# Nanobody variants against a low-complexity protein from Cyanophyceae

The target was a low-complexity protein from Cyanophyceae.

Target sequence: MNGDMLLELYAKGERDFSFANLRGVNLSEVNLCGAIFTRADLVGANLTRTNLWGAKLNETDLTGATLWRANLVGATLHRAILNGAILIRANISQVDLQEAFLMRTDLRLADLTGANLTGANLTGSDLRYANLRLADMTGANLQLADFTGASLAETNLLQTNLIGESSQRRH

Starting nanobody (VHH), numbered sequentially along the chain: QLQLVESGGGLVQAGGSMRLSCAASGTISNLAVGWHRQAPGKQRELVAKIIGGFTGYDDSVKGRFTISRDNTKNTVYLQMNSLKVEDTAVYYCAARTPALIDYNYWGQGTQVTVSS

Modelled complex:
């Protein structure tokens, strides 16, 4: 489906876009609050400044998507695939990212305040200057992640994998 | 109250084709309609849906299954091609209004058995 069809259905009250093929779609600067994208294909989609407040994105493929300044407050992304996605300055506070795949994800300046990242794979992610206050990262894979300038007050880092560089590299 | 009746199930060999029908007792043109399946010992899962002109498919059936709707007959179809043993399940037709998330009208189901 294309972006115009999605927006027409949304305007008519439809919220369930699960399984949708939205690969490479441009949905920038639109309001999609409460939309359901469970197991949708959003690979390479443009979601710049999109309002996704309260959206259901569980198991959604967002590989390489652009979410620059997107509003994801209250969204669920349990087991979502965000590998290589761009979330610079995104608001992902209070977001459920349990077991999400965030490998090589660009999270610079993102607001992750109170986010649930338990079991998430953040290998090689860029978290420079991100706000991680009160985030739960229990069991997250943080190998090669860059936390330079990040705010970590009250962040839960129990059971994280922060292996040094002696004979093994972090994942 | 809307009633949904599935038909067209049965036994088919792997690689074969089958078409399921879901006949509705009333107008379905304004409804979201989905095909769900439940394999033995598994949870029920949505595999295909139709909402207006939008069709969606689970990855397990994409490219093999096609959902369509005939509003003049109040009937939704599931064309299943290249069937696999893993497609063996009871198939359910379900409907809802677009404002609802959960399907609230359900058929009784039709068995599809794919033999190797």
């Amino acid at each position: 489906m294309n972006g115009d069809m999605l927006l027409e259905l949304y305007a008519k009250g439809e919220r369930d876009f699960s399984f949708a093929n939205l690969r490479g779609v441009n949905l920038s600067e639109v309001n999609l609050c409460g939309a359901i994208f469970t197991r949708a294909d959003l690979v390479g989609a443009n979601l710049t400044r999109t309002n996704l407040w309260g959206a259901k994105l569980n198991e959604t493929d967002l590989t390489g998507a652009t979410l620059w300044r997107a509003n994801l407050v209250g969204a669920t992304l349990h087991r979502a695939i965000l590998n290589g996605a761009i979330l610079i300055r995104a608001n992902i506070s209070q977001v459920d990212l349990q077991e999400a795949f965030l490998m090589r994800t660009d999270l610079r300046l993102a607001d992750l305040t109170g986010a649930n990242l338990t079991g998430a794979n953040l290998t090689g992610s860029d978290l420079r200057y991100a706000n991680l206050r009160l985030a739960d990262m229990t069991g997250a894979n943080l190998q090669l992640a860059d936390f330079t300038g990040a705010s970590l007050a009250e962040t839960n880092l129990l059971q994280t994998n922060l292996i040094g560089e002696s004979s093994q590299r972090r994942h | 109250q809307l009633q949904l009746v599935e038909s067209g199930g049965g036994l088919v060999q792997a690689g074969g084709s089958m078409r399921l029908s879901c006949a509705a007792s009333g107008t379905i043109s304004n409804l979201a309609v989905g095909w769900h399946r439940q394999a033995p010992g598994k949870q029920r899962e949505l595999v295909a849906k139709i909402i207006g002109g939008f069709t969606g498919y689970d990855d397990s059936v994409k490219g093999r299954f096609t959902i369509s709707r005939d509003n003049t007959k109040n009937t939704v179809y599931l064309q299943m091609n290249s069937l696999k043993v893993e497609d063996t399940a009871v198939y359910y037709c379900a409907a809802r209004t677009p404002a609802l998330i959960d399907y609230n009208y359900w058929g009784q189901g039709t068995q599809v058995t794919v033999s190797s």

All structures and effects on binding came from a prediction model and are plausible estimates, not measurements.

## Y57→V

The first candidate carried Y57→V in the binder's CDR2, a change predicted to weaken binding relative to the starting design. Y57 had only grazed target F19, and with valine the complex could not be modelled with confidence. So marginal a contact did not explain the loss, although the tyrosine may have supported the binder's own structure. The starting design remained the incumbent, the best design so far and the basis for the next candidate.

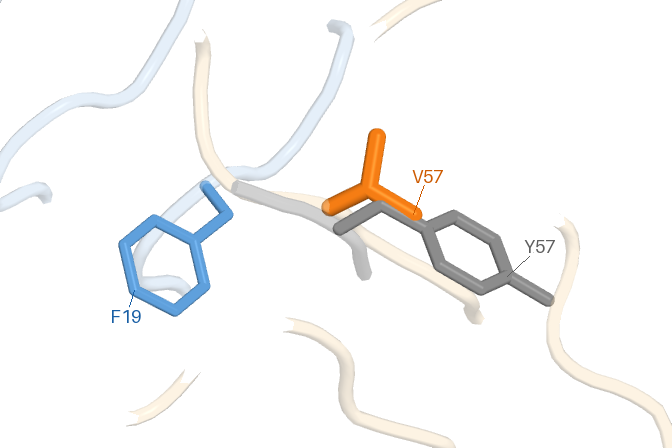
Binder Y57→V beside target F19, with the old side chain in gray, the new one in orange and the target in blue. Only one of the repeated predictions is pictured each time, with dashes for its possible hydrogen bonds; only those that persist from model to model count as bonds in the text.

## P98→L

In CDR3, P98→L was predicted to strengthen binding. Proline had made only glancing contact with target G13 and E14, whereas leucine packed against target K12 and E14. Elsewhere, binder I51 gained contact with target L9, and binder I101 lost its packing against target I36.

Lysine and glutamate carry their charges on hydrocarbon stems, and the longer reach of leucine probably let it cover those nonpolar portions. Removing the backbone constraint of proline may also have helped the loop settle. This candidate became the incumbent.

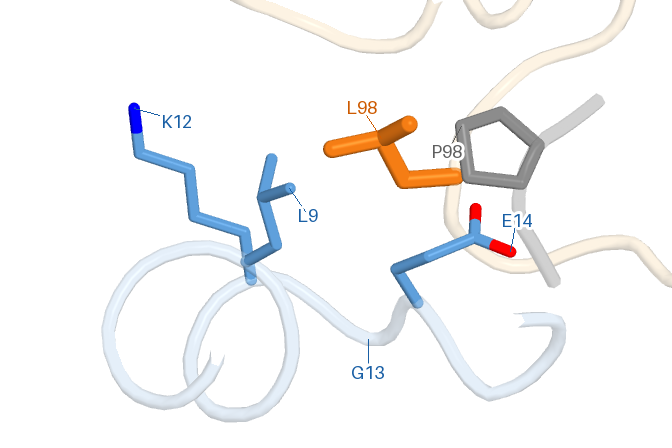
Binder P98→L with target L9, K12, G13 and E14.

## G56→L and D58→E

Together, the CDR2 changes G56→L and D58→E were expected to reduce affinity sharply. In the incumbent, G56 had brushed target F19, while D58 had rested against that ring and formed a salt bridge with target R39. The candidate had no reliable binding pose.

Leucine may have crowded a space suited to glycine, or the longer glutamate may have misplaced the charge that paired with R39. The two effects could not be separated, and neither change was kept.

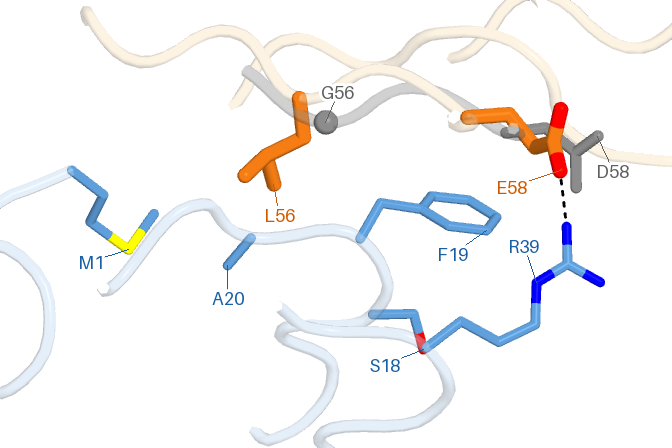
Binder G56→L and D58→E with target M1, S18, F19, A20 and R39.

## K49→L

K49→L, also in CDR2, was predicted to weaken binding severely. The lysine had formed a salt bridge with target D16 and hydrogen bonds to the backbone of target D16 and S18. It had also hydrogen-bonded to the S18 side chain and packed against that residue.

A leucine side chain has neither a charge nor a hydrogen-bond donor, which probably explains why the candidate could not be placed confidently against this polar loop. K49 was retained.

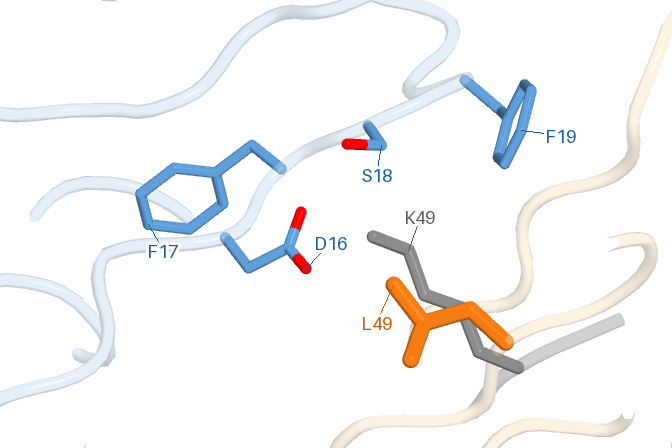
Binder K49→L with target D16, F17, S18 and F19.

## R96→K

For R96→K in CDR3, the expectation was a large reduction in affinity. The incumbent's arginine had formed a salt bridge with target E14, and the lysine candidate gave no dependable model of the complex. Lysine preserved the positive charge, so the site appeared to need something more, perhaps the reach of arginine or the broad hydrogen-bonding edge of its guanidinium group. The change was discarded.

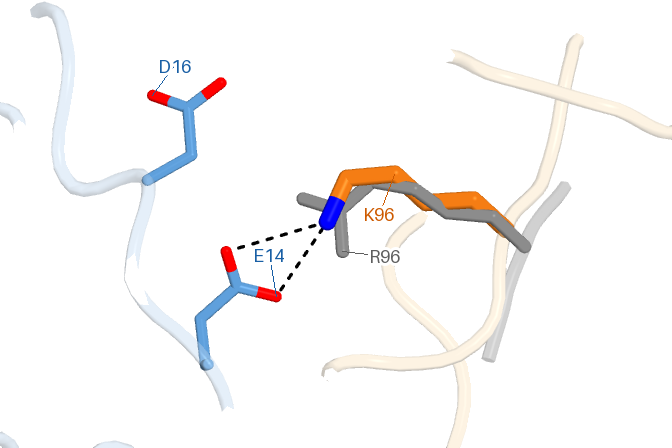
Binder R96→K with target E14 and D16.

## R96→H

At the same position, R96→H was predicted to weaken binding greatly. The binder's placement became uncertain, leaving no new contacts to interpret. Histidine is shorter than arginine and mostly uncharged at neutral pH, so it was unlikely to replace the salt bridge to target E14. The incumbent kept R96.

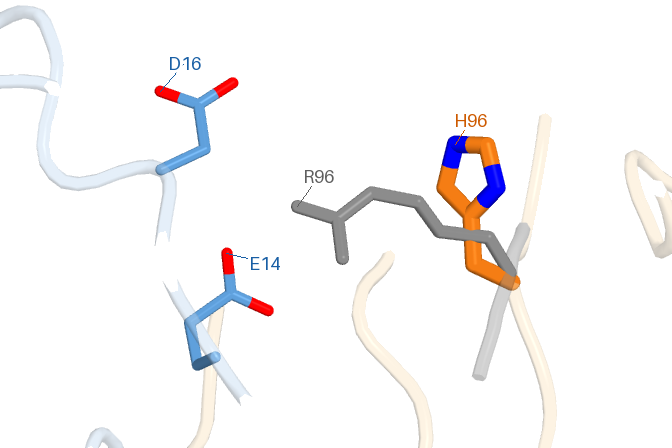
Binder R96→H, laid onto the earlier design's pose, with target E14 and D16.

## G56→R and L98→G

This candidate combined G56→R in CDR2 with L98→G in CDR3, and the pair was expected to reduce affinity substantially. No trustworthy pose emerged. Glycine at position 98 removed the side chain that had lain against target K12 and E14, while arginine added bulk and charge where G56 had only skimmed target F19. Either change could have been responsible, and both were dropped.

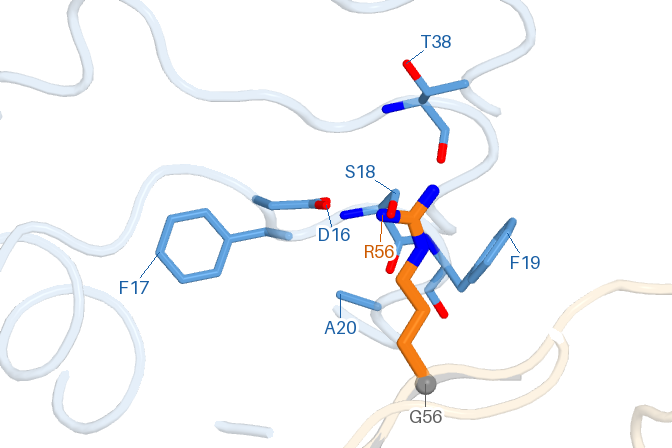
Binder G56→R, laid onto the earlier design's pose, with target D16, F17, S18, F19, A20 and T38.

## Y57→W

Enlarging the CDR2 aromatic residue through Y57→W was predicted to weaken binding markedly. The tyrosine's light touch on target F19 offered little explanation, and the candidate's pose was too uncertain to supply one. Both a smaller and a larger side chain had now fared worse, suggesting that tyrosine fitted its local surroundings in a way that neither reproduced. The incumbent still carried only P98→L.

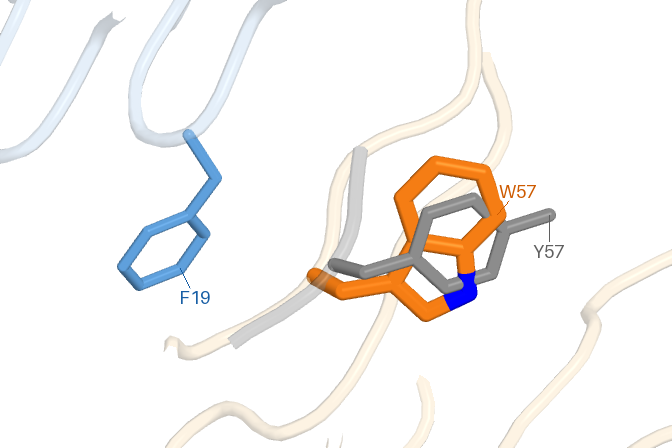
Binder Y57→W beside target F19.

## G52→E

The CDR2 change G52→E was expected to enhance affinity greatly. Glycine had made no consistent contact with the target. Glutamate reached a target helix, where it packed against L9 and formed a salt bridge with K12.

Both parts of the side chain appeared to suit this surface, with the methylene groups available to meet the leucine and the carboxylate to pair with the lysine. The candidate became the incumbent, carrying G52→E and P98→L.

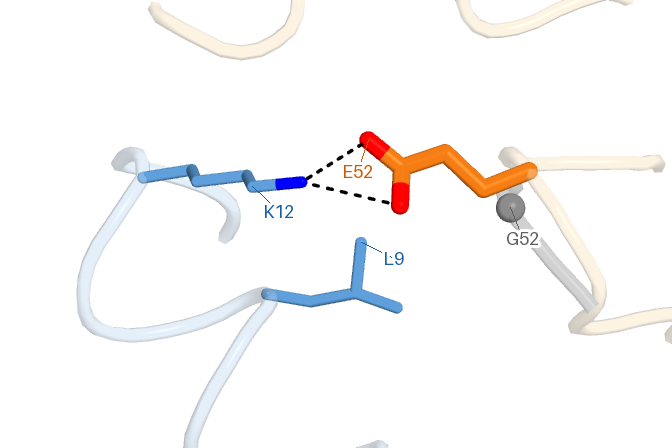
Binder G52→E with target L9 and K12.

## L98→T

On the new incumbent, L98→T in CDR3 was predicted to weaken binding considerably. Leucine had packed against target K12 in this background, whereas threonine lay against target E14 instead. The shorter, more polar side chain probably could not cover the stem of K12, the same lysine that paired with binder E52. L98 stayed in place.

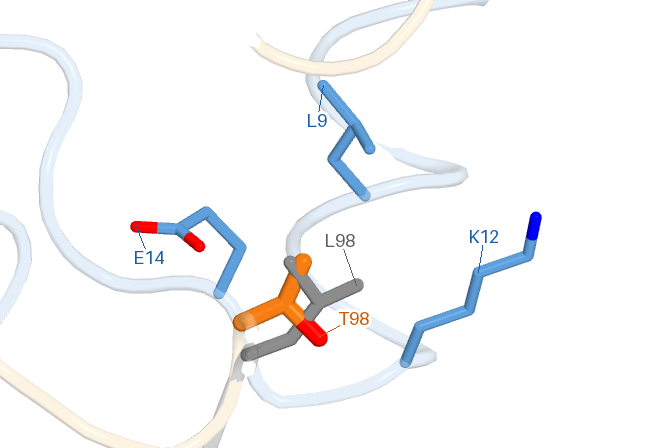
Binder L98→T with target L9, K12 and E14.

## D102→E

With D102→E in CDR3, predicted affinity was essentially unchanged. Neither aspartate nor glutamate made a persistent contact with the target, so adding a methylene group while keeping the charge presumably altered little at the interface. The change was not carried forward.

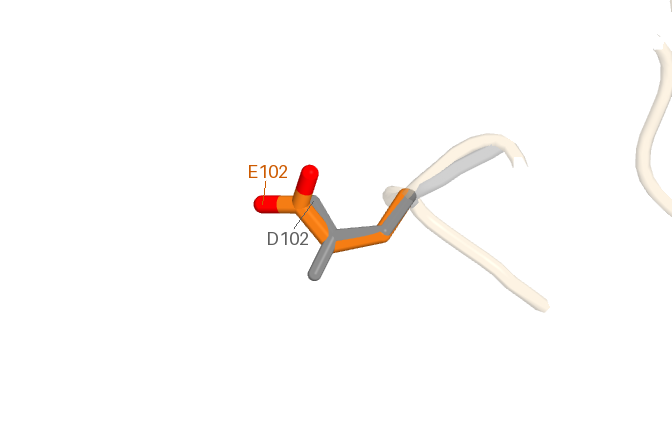
Binder D102→E, with no target residue near enough to be drawn.

## Y57→V with E52 and L98 present

Y57→V was tested again, now on the incumbent containing E52 and L98, and was expected to reduce affinity. This time the contacts could be compared, and valine grazed target F19 much as tyrosine had. They therefore did not account for the loss. The same outcome in two backgrounds was consistent with a structural role for Y57 within the binder, and the tyrosine was kept.

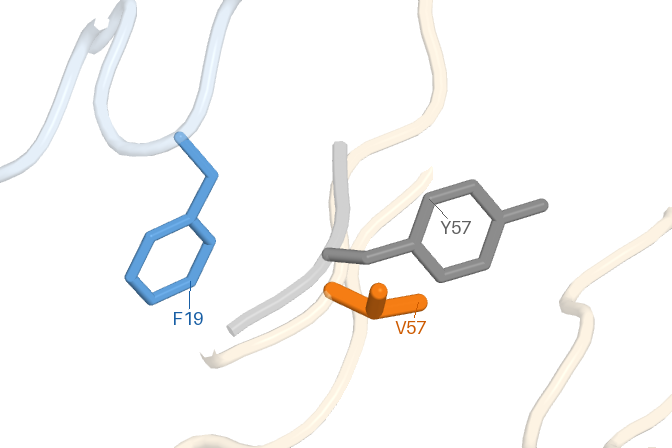
Binder Y57→V next to target F19.

## E52→L

E52→L in CDR2 was predicted to weaken binding by a wide margin. Leucine preserved the packing against target L9 but could not form the salt bridge with target K12. Binder L98 also lost its contact with that lysine.

Nonpolar contact with L9 thus seemed insufficient, and much of the benefit of glutamate probably came from its charge. The salt bridge may also have held K12 where L98 could reach it. The incumbent retained E52.

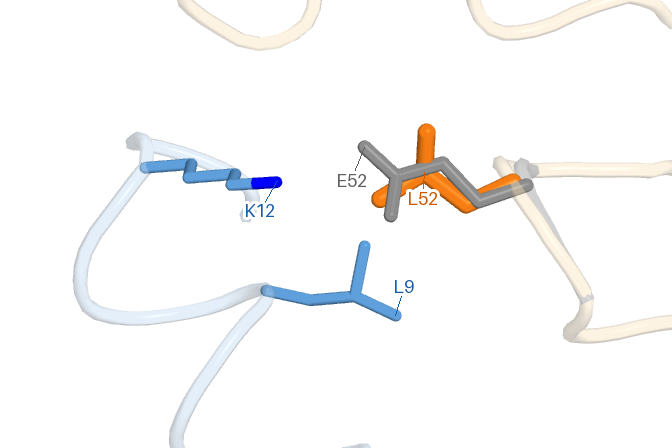
Binder E52→L with target L9 and K12.

## I51→V and A99→T

Introduced together, I51→V in CDR2 and A99→T in CDR3 were predicted to strengthen binding. Isoleucine had packed against target L9 and E14, and the smaller valine kept only the L9 contact. Alanine had lightly touched target G13, while threonine brushed both G13 and K12.

These small shifts did not clearly explain the gain, and neither change was tested alone. Both were carried into the new incumbent, alongside E52 and L98.

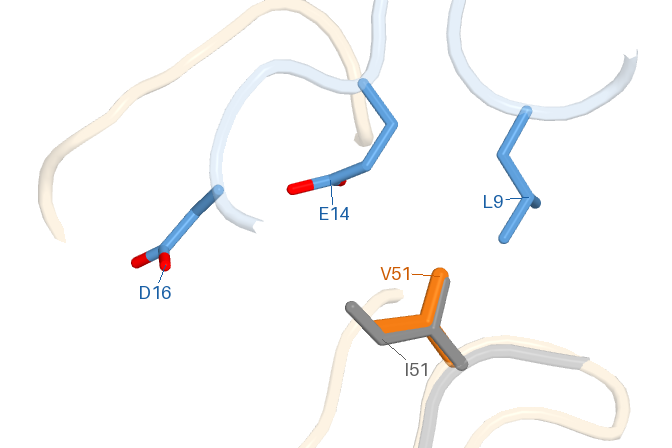
Binder I51→V with target L9, E14 and D16.

## E52→G and L98→P

Restoring two starting residues through E52→G and L98→P was expected to reduce affinity steeply. Position 52 lost its packing against target L9 and its salt bridge with target K12. Proline at position 98 still met target E14 but no longer reached K12. Binder V51 also lost contact with L9, while binder R96 gained a salt bridge with target D16.

That added bridge apparently could not compensate for the looser hold on the target helix, even with V51 and T99 present. The incumbent was unchanged.

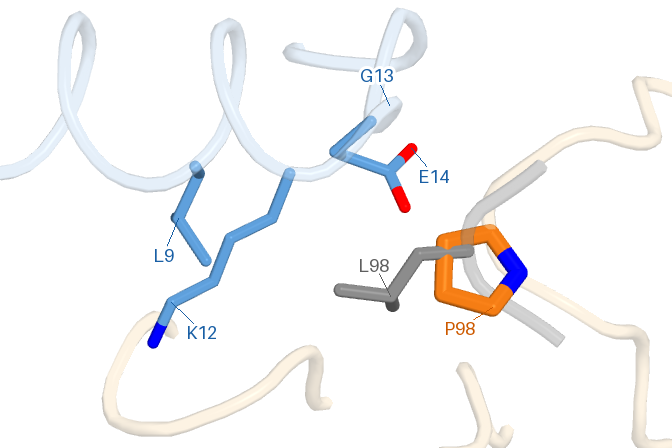
Binder L98→P with target L9, K12, G13 and E14.

## R96→K with V51, E52, L98 and T99 present

Repeated on the current incumbent, R96→K was predicted to weaken binding greatly. Here lysine did form a salt bridge with target E14, as arginine had, so the contacts alone did not explain the difference. The flat guanidinium group can engage a carboxylate in a geometry unavailable to a lysine amine, and that distinction may have mattered. The change was rejected.

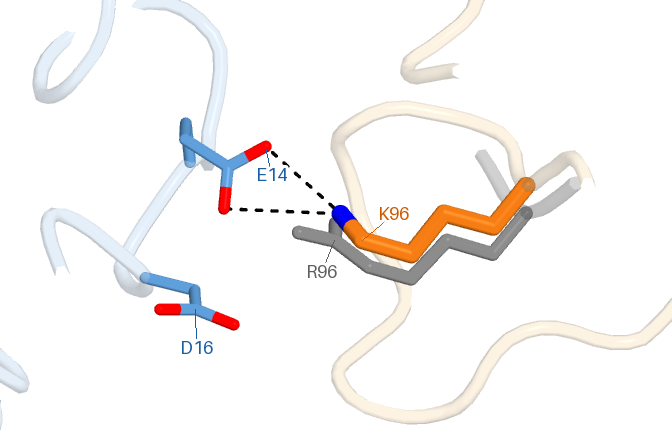
Binder R96→K beside target E14 and D16.

## R96→H with V51, E52, L98 and T99 present

In the same background, R96→H was expected to reduce affinity sharply. Arginine had paired with target E14, whereas the histidine candidate could not be positioned reliably. The gains made elsewhere had apparently not relieved the need for arginine's length, charge and shape, and R96 was kept.

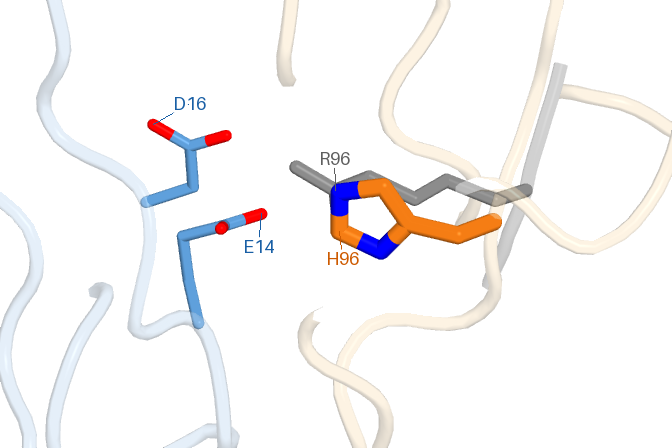
Binder R96→H beside target E14 and D16.

## The final design and the target's preferences

The best design overall carried I51→V, G52→E, P98→L and A99→T. It was predicted to bind far more strongly than the starting nanobody, although confidence in its modelled interface was only moderate.

Final sequence: QLQLVESGGGLVQAGGSMRLSCAASGTISNLAVGWHRQAPGKQRELVAKIVEGFTGYDDSVKGRFTISRDNTKNTVYLQMNSLKVEDTAVYYCAARTLTLIDYNYWGQGTQVTVSS

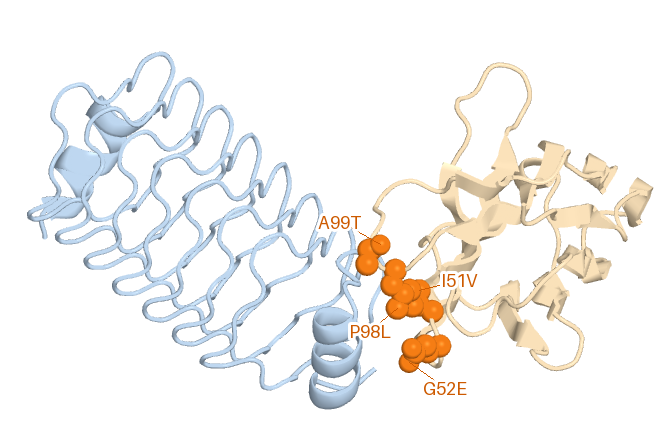
The whole final complex, with the target in pale blue, the binder in pale orange and the side chains that differ from the start as orange spheres.

The predictions favored a binder that matched the target's charges and packed closely around them. Facing the acidic loop, they favored arginine at binder position 96 for target E14, and lysine at position 49 for target D16 and S18. At the helix, they favored glutamate at position 52 to pair with target K12 and rest against L9, with leucine at position 98 covering K12 and E14. Binder V51, which also met L9, and T99 were supported only as a pair.

The rest of the modelled interface placed the aromatic binder residue F54 against target M1, L9, F17 and A20, the aliphatic L46 against target F19, and I101 against target I36, a contact present again in the final design. None of these binder positions was varied. Binder D58 joined target F19 and R39 and was changed only in combination.

The predictions disfavored leucine in place of the charged binder residues at 49 or 52, lysine or histidine at 96, proline or threonine at 98, and valine or tryptophan at 57. Bulky residues at 56 also appeared unfavorable, though each was accompanied by a second change.